# Substitutions in a minibinder against a YCII-related domain-containing protein

The target was a YCII-related domain-containing protein from Actinomycetota: MNGALIVTWGSNVPGREAKGLEVFGKALAHFDELAKKGRIHGHKEYLTLTGNADQLAGVMVIEGPVEELVKIQTEEATRTLLIEGASIAKNFTATIASGGDEQTLTQEIGLFTKTQQNLGYM

The starting design was a minibinder of 69 residues: DEELFKALTFVAEVLAKRYGLDLEDVTMEDGKLRFTVNGETYTVDADGADAALAQLMMIFSKAAEKAKQ

Predicted structure:
Amino acid sequence: MNGALIVTWGSNVPGREAKGLEVFGKALAHFDELAKKGRIHGHKEYLTLTGNADQLAGVMVIEGPVEELVKIQTEEATRTLLIEGASIAKNFTATIASGGDEQTLTQEIGLFTKTQQNLGYM
Amino acid sequence: DEELFKALTFVAEVLAKRYGLDLEDVTMEDGKLRFTVNGETYTVDADGADAALAQLMMIFSKAAEKAKQ
């Protein structure tokens, strides 16, 4: 089942801007390496062009199998980066979601529909 | 200032490694980061961390595209 680890953050805590750059660079290198090892499908970064950067300054989307993303998120190297990100940026979040392709979405919608029918809602 | 220079240099090194590009002569003078990628010199204004990051990402992406031609 395909999915993504979705990391979002707001602007840096004042005085932590250089540390924020360092953490971002370490995250890029870490996920580049995981992609090279074939553990993830890839990763993409989006930086806020318009809107409230204090609420959302950037997004990192790490795509891969959900089971592997769960393992990756629990590993010390990844946990350290997530803790560092949360410590230097406002509104930091990290979420694992399923989807990213029609087949995965169709399967998730189908499971929901079947479960509703089994509970007698259909 | 020195902390910002080190952080920007590190990010540039990560991007160079990502794209297989040669990064040389990284310096910081008068709030500007200067560096050479595959023989071409670039300058980034380091007034704000977010703006400097965006410039680095754009420069390395363009340099990578040129290297494929």

The site lay along a helical stretch of the target, from Glu17 to Asp32, and a neighbouring strand bearing Glu45 and Leu47. From the binder's first helix, Ala7 and Leu8 met target Leu21, Phe10 lay over target Gly25 and Lys26, Val14 met target Leu28 and Ala29, and Arg18 formed salt bridges with target Asp32 and Glu45. From its second helix, Ala49, Leu53 and Met57 together covered target Glu17, Leu21, Phe24 and Leu47.

All structures and binding effects described here came from computation, not measurement. Each step altered the current lead, meaning the best design so far.

## Alanine 49 to phenylalanine

If tested, alanine 49 to phenylalanine was expected to come out far behind the starting design. Binder Ala49 had nestled against target Glu17 and Leu21, whereas the variant could not be placed reliably on the target. The ring probably needed more room than this spot offered, and alanine was kept.

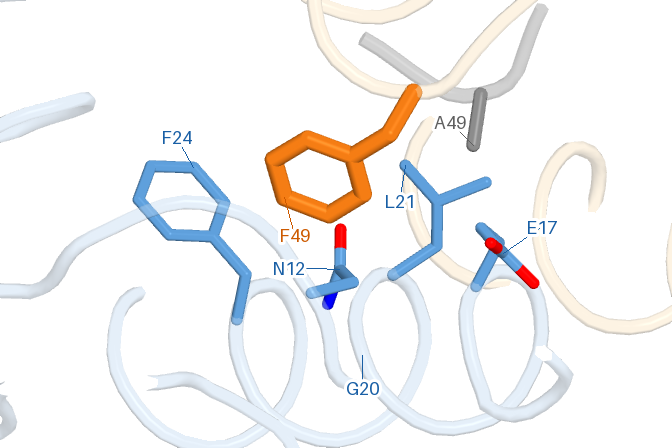
Binder alanine 49 (gray) to phenylalanine (orange), with target Asn12, Glu17, Gly20, Leu21 and Phe24 in blue. Dashes in these pictures mark polar contacts in a single prediction; the description keeps to bonds found in a majority of the models.

## Alanine 49 to proline

The alanine 49 to proline variant seemed, in prediction, to bind about as strongly as the current lead. Proline held on to target Leu21 but not Glu17, suggesting that another compact side chain could serve here. The lead did not change.

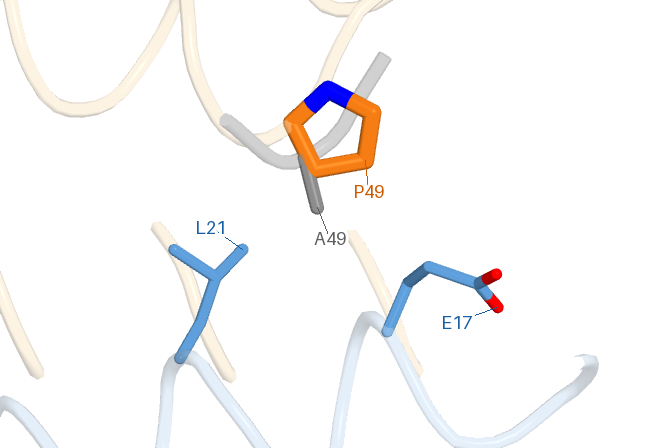
Binder alanine 49 to proline, with target Glu17 and Leu21.

## Lysine 17 to glutamate

Lysine 17 to glutamate was evaluated next and gave a binder predicted to be about as tight as the current lead. The lysine, on the first helix, only grazed target Lys36, and glutamate found no lasting partner. Reversing the charge thus produced no salt bridge, and the substitution was set aside.

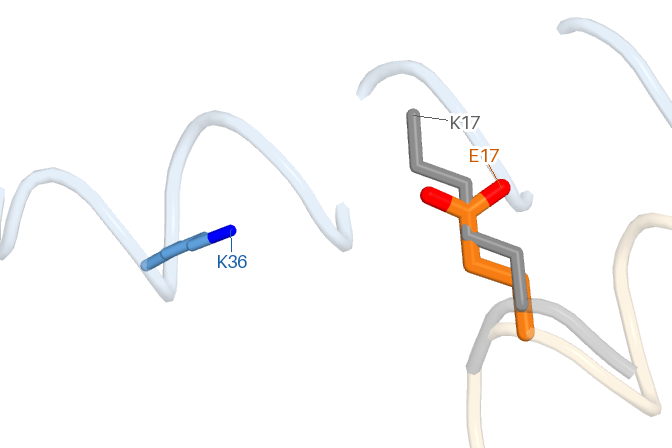
Binder lysine 17 to glutamate, with target Lys36.

## Leucine 53 to alanine

With leucine 53 changed to alanine, the binder was predicted to hold the target about as strongly. Leucine had contacted target Leu21, Phe24 and Leu47, while alanine merely brushed Leu21. Binder Met57 gained a contact with target Glu45, which may have offset the loss. Leucine stayed, although it appeared less necessary than its contacts implied.

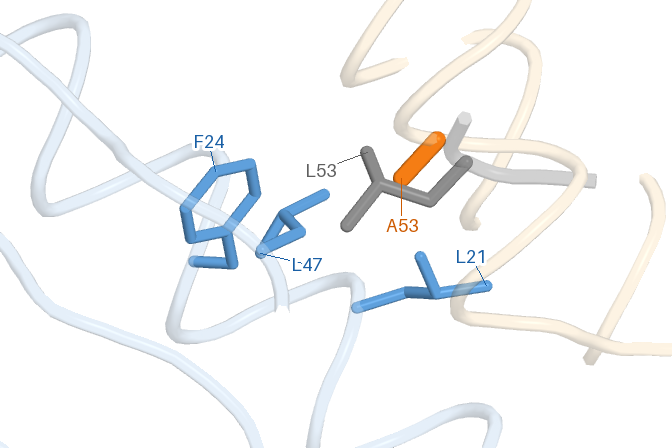
Binder leucine 53 to alanine, with target Leu21, Phe24 and Leu47.

## Alanine 54 to isoleucine

Alanine 54 to isoleucine was expected to come out ahead of the current lead. Alanine, on the second helix, had made no persistent contact, but isoleucine reached target Leu47 on the strand and Leu49 in the following loop. The longer aliphatic side chain probably buried hydrophobic surface that a methyl group could not reach. This variant became the current lead.

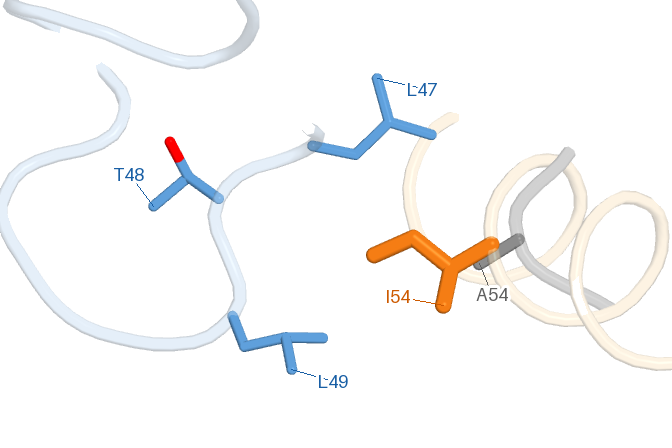
Binder alanine 54 to isoleucine, with target Leu47, Thr48 and Leu49.

## Leucine 53 to tryptophan

As modelled, the leucine 53 to tryptophan variant bound far less strongly than the current lead. Leucine's seat among target Leu21, Phe24 and Leu47 gave way to an uncertain binding arrangement. Since alanine had been tolerated, excess bulk was the likely cause, and tryptophan was dropped.

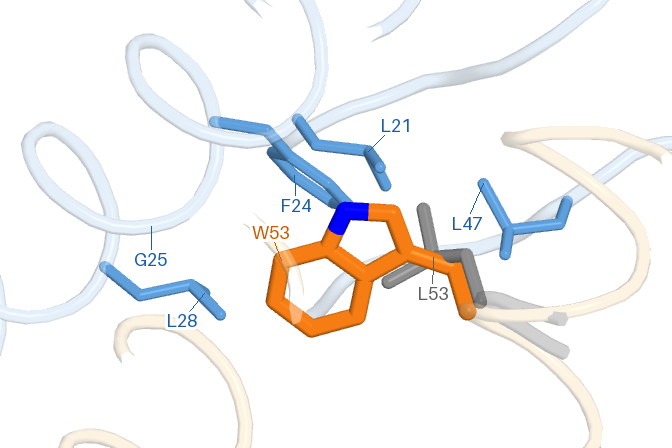
Binder leucine 53 to tryptophan, with target Leu21, Phe24, Gly25, Leu28 and Leu47.

## Phenylalanine 10 to leucine

This step evaluated phenylalanine 10 to leucine, and the predicted result was a far looser binder. The ring had rested on target Gly25 and Lys26; with leucine, no dependable complex emerged. Glycine leaves a shallow, open patch on a helix, which a flat ring may cover better than a branched chain. Phenylalanine was retained.

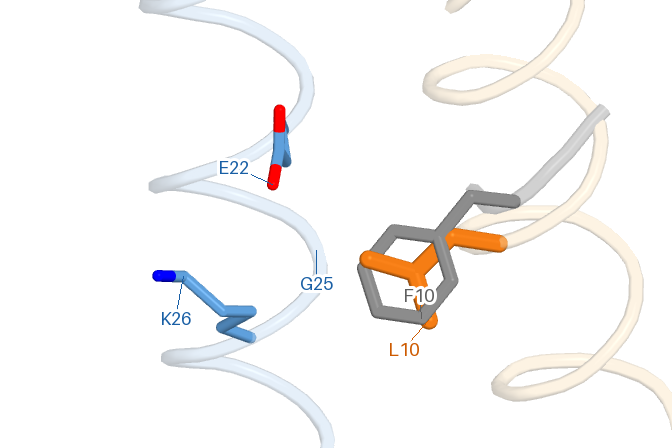
Binder phenylalanine 10 to leucine, with target Glu22, Gly25 and Lys26.

## Alanine 49 to glutamate

Changing alanine 49 to glutamate was predicted to weaken binding greatly. The contacts with target Glu17 and Leu21 disappeared, and glutamate formed no stable replacements. A longer, negatively charged side chain plausibly fitted poorly between an acidic residue and a hydrophobic one. The lead kept alanine.

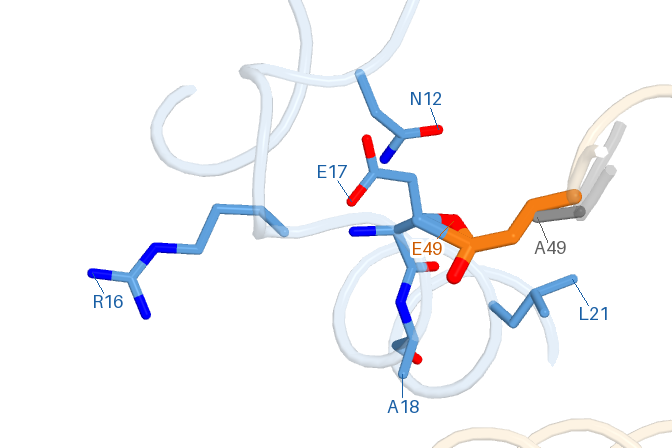
Binder alanine 49 to glutamate, with target Asn12, Arg16, Glu17, Ala18 and Leu21.

## Arginine 18 to tyrosine

If tested, arginine 18 to tyrosine was expected to fall far behind the current lead. Arginine had lain against target Asp32 and paired its charge with both Asp32 and Glu45, while the variant had no trustworthy placement. Neutral tyrosine cannot form those salt bridges, which probably explained the decline. Arginine remained.

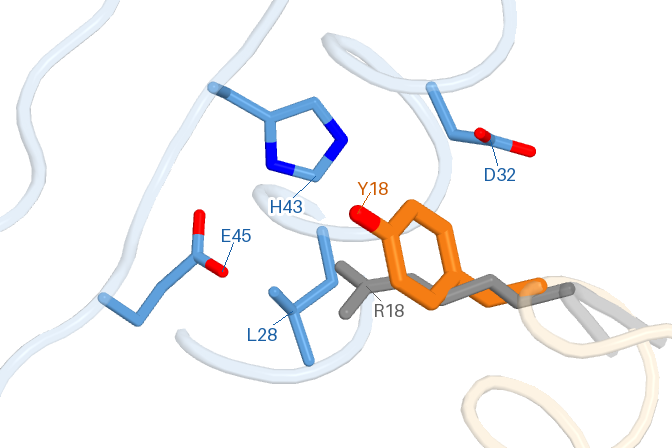
Binder arginine 18 to tyrosine, with target Leu28, Asp32, His43 and Glu45.

## Aspartate 50 to histidine

The aspartate 50 to histidine variant seemed, by computation, to bind more strongly than the current lead. Aspartate, on the second helix, had only skimmed target Asn12. Histidine settled against target Leu47 and Ala57 and hydrogen-bonded to the backbone of target Thr48, while binder Phe10 gained contact with target Glu22. An imidazole offers both a packing face and polar nitrogens, which apparently suited this junction of strand and loop. The variant, carrying His50 and Ile54, became the current lead.

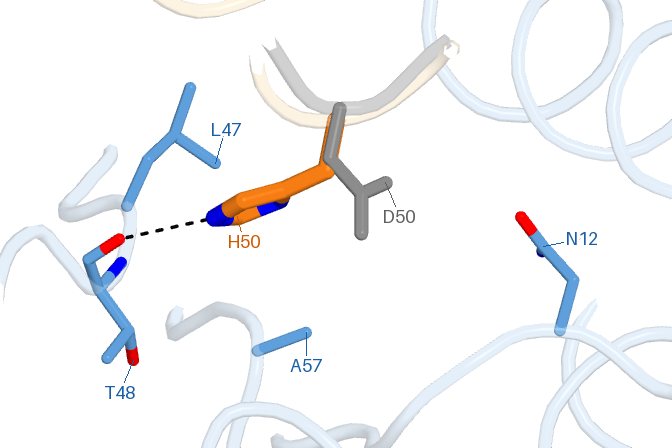
Binder aspartate 50 to histidine, with target Asn12, Leu47, Thr48 and Ala57.

## Phenylalanine 10 to tryptophan

Phenylalanine 10 to tryptophan gave a binder predicted to be far looser than the current lead. The larger ring still covered target Gly25 and Lys26 but lost Glu22. That modest change did not fully explain so large a drop, though aromatic character alone seemed insufficient. The substitution was discarded.

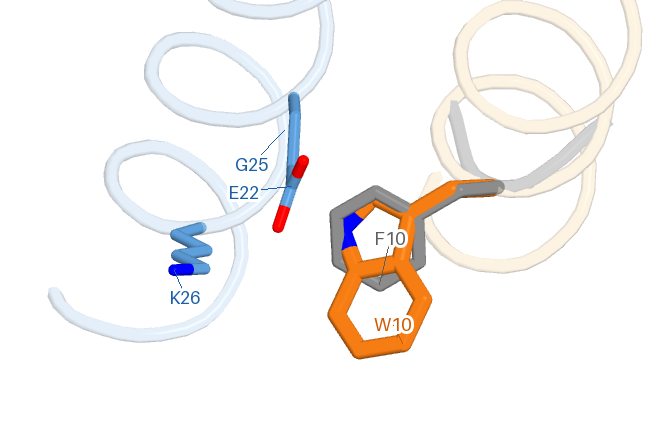
Binder phenylalanine 10 to tryptophan, with target Glu22, Gly25 and Lys26.

## Phenylalanine 10 to valine

With phenylalanine 10 changed to valine, the binder was expected to bind far less strongly. Valine sustained none of the ring's contacts with target Glu22, Gly25 and Lys26. Short and branched close to the backbone, it probably could not lie across the target helix, and it was not adopted.

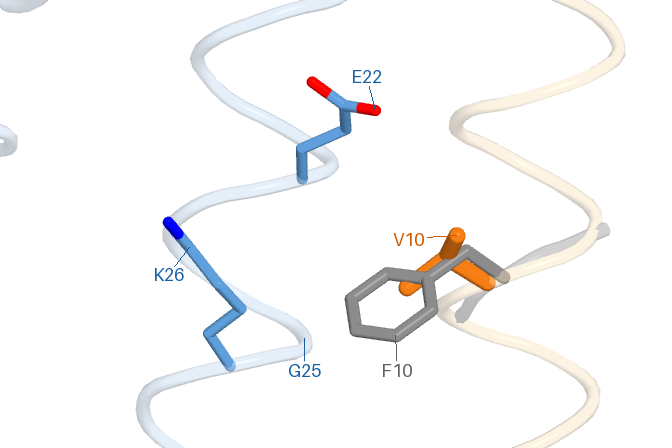
Binder phenylalanine 10 to valine, with target Glu22, Gly25 and Lys26.

## Leucine 4 to isoleucine

Leucine 4 to isoleucine was predicted to come out roughly level with the current lead. Near the start of the first helix, leucine had lightly touched target Ala18 and Leu21, whereas isoleucine sat against target Glu17 and Ala18. Closer contact at this edge apparently added little, and leucine was kept.

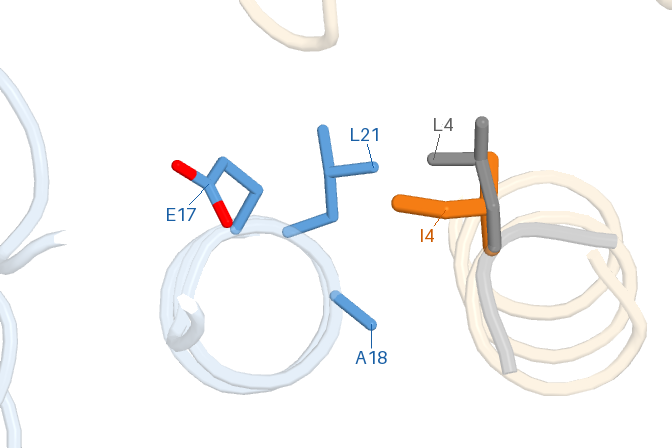
Binder leucine 4 to isoleucine, with target Glu17, Ala18 and Leu21.

## Threonine 27 to serine

In the model, the threonine 27 to serine variant bound about as strongly as the current lead. Neither side chain, on the binder's first strand, engaged the target consistently, so losing a methyl group presumably mattered little. The lead stood.

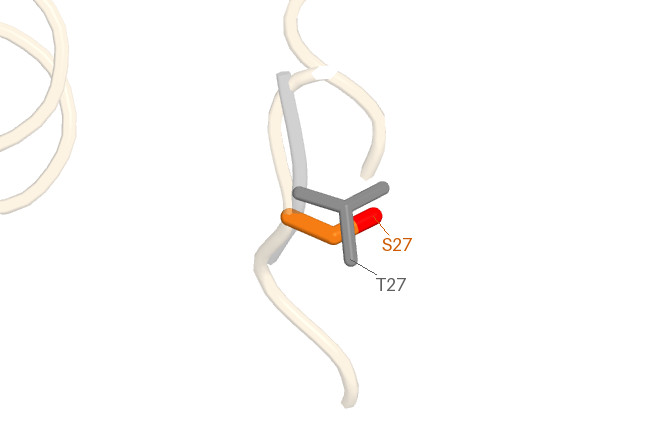
Binder threonine 27 to serine, with no target residue near enough to be drawn.

## Phenylalanine 10 to isoleucine

Evaluation of phenylalanine 10 to isoleucine predicted a far looser binder. Isoleucine contacted target Glu22 and Gly25 but not Lys26. Although binder Ala7 gained target Glu22, packing was lost between binder Val11 and target Leu21, binder Arg18 and target Asp32, and binder Met57 and target Phe24. Such scattered losses suggested that the branched side chain had shifted the binder's seating, and it was rejected.

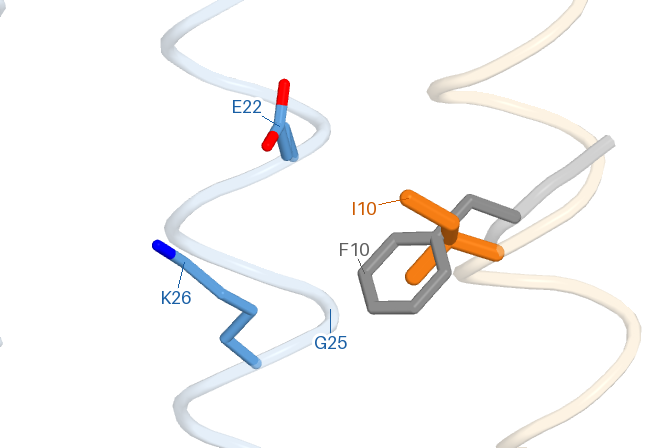
Binder phenylalanine 10 to isoleucine, with target Glu22, Gly25 and Lys26.

## Valine 14 to alanine

Changing valine 14 to alanine was computed to make binding much weaker. Valine had fitted against target Leu28 and Ala29, while alanine scarcely reached target Gly25, and binder His50 lost target Leu47. Binder Leu15 now met target Leu28, and binder Arg18 hydrogen-bonded to the backbone of target His43, but these gains apparently could not replace valine's hydrophobic fit. Valine stayed.

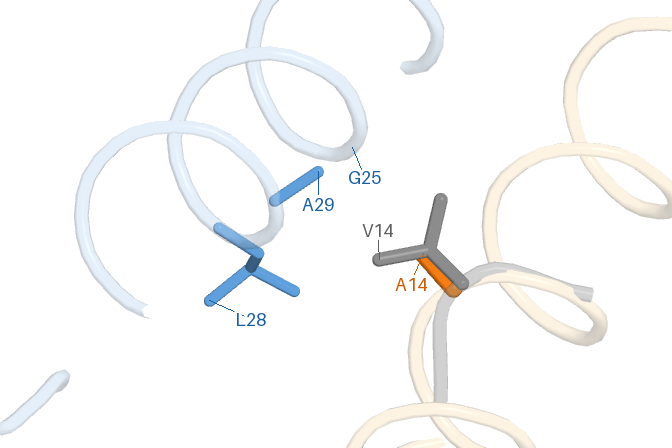
Binder valine 14 to alanine, with target Gly25, Leu28 and Ala29.

## Phenylalanine 10 to serine

If tested, phenylalanine 10 to serine was expected to trail the current lead. Of the ring's contacts with target Glu22, Gly25 and Lys26, only a faint touch on Glu22 survived, and binder His50 parted from target Leu47. The small polar side chain probably left the patch uncovered, and it was not carried forward.

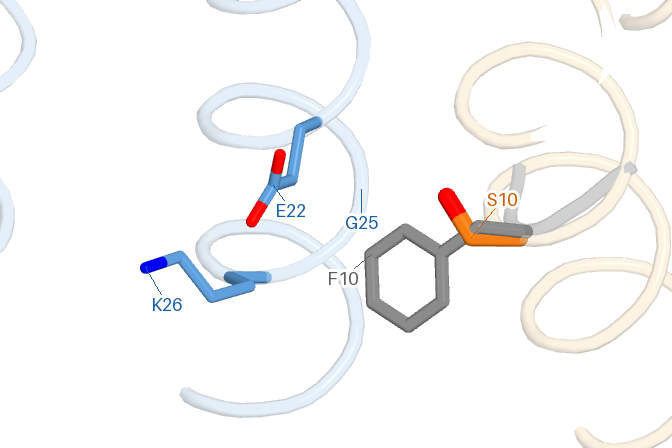
Binder phenylalanine 10 to serine, with target Glu22, Gly25 and Lys26.

## Phenylalanine 10 to alanine

The phenylalanine 10 to alanine variant seemed, in prediction, to bind less strongly than the current lead. Alanine gave up the ring's contacts and made no lasting ones. Like serine, however, it cost less than valine, isoleucine or tryptophan, suggesting that a vacancy was easier to accommodate than an ill-fitting shape. Phenylalanine remained.

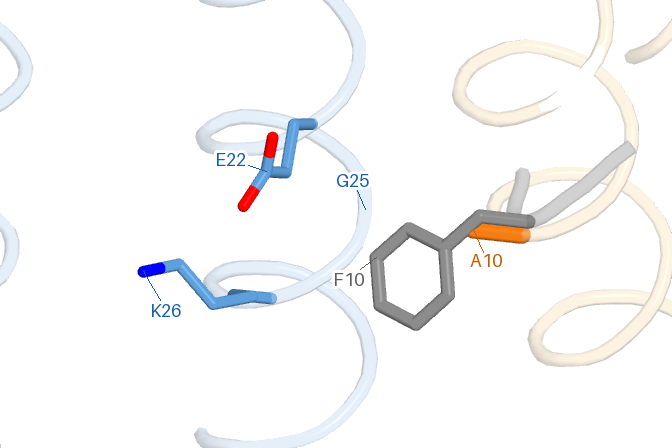
Binder phenylalanine 10 to alanine, with target Glu22, Gly25 and Lys26.

## Aspartate 47 to glutamate

Aspartate 47 to glutamate yielded a binder predicted to be about as tight as the current lead. Neither acid in this binder loop held a regular contact with the target. Binder His50 lost its packing against target Leu47 without evident cost, so that contact alone was probably not decisive. The lead was unchanged.

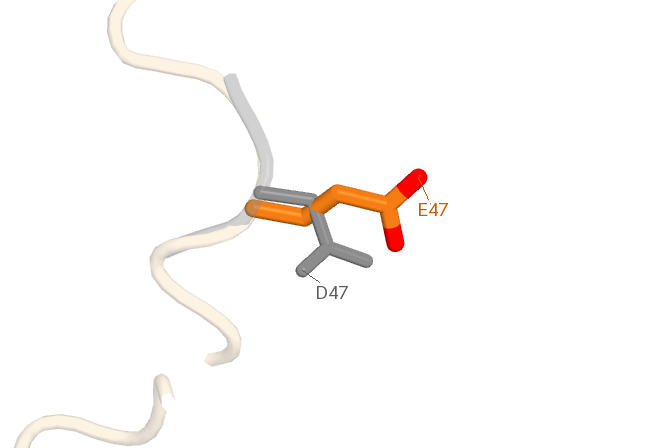
Binder aspartate 47 to glutamate, with no target residue near enough to be drawn.

## The resulting design and the target's preferences

The best design combined alanine 54 to isoleucine with aspartate 50 to histidine: DEELFKALTFVAEVLAKRYGLDLEDVTMEDGKLRFTVNGETYTVDADGAHAALIQLMMIFSKAAEKAKQ

It was predicted to bind far better than the starting design, and its interface was modelled with confidence.

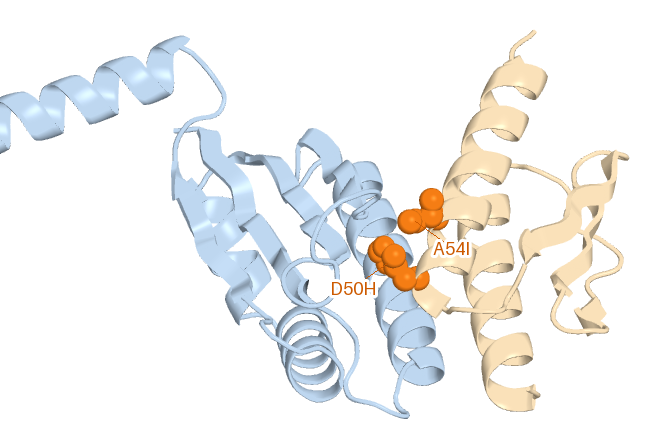
The whole final complex, with the target in pale blue, the binder in pale orange, and binder His50 and Ile54 as orange spheres.

On the binder's first helix, the predictions favored phenylalanine at position 10 over target Gly25, valine's hydrophobic bulk at 14 against target Leu28 and Ala29, and positively charged arginine at 18 beside target Asp32 and Glu45. On the second helix, they favored a compact residue at 49, histidine at 50 to pack and hydrogen-bond near target Thr48, and aliphatic isoleucine at 54 to reach target Leu47 and Leu49.

The substitutions tried at binder positions 4, 17, 27 and 47 made little predicted difference, as did shortening binder Leu53 to alanine. The predictions disfavored a large ring at binder position 49 or 53, an acid at 49, alanine at 14, tyrosine at 18, and every replacement tried for Phe10. Overall, they favored a binder that preserved its close fit along the target helix and extended its contacts onto the adjoining strand and loop.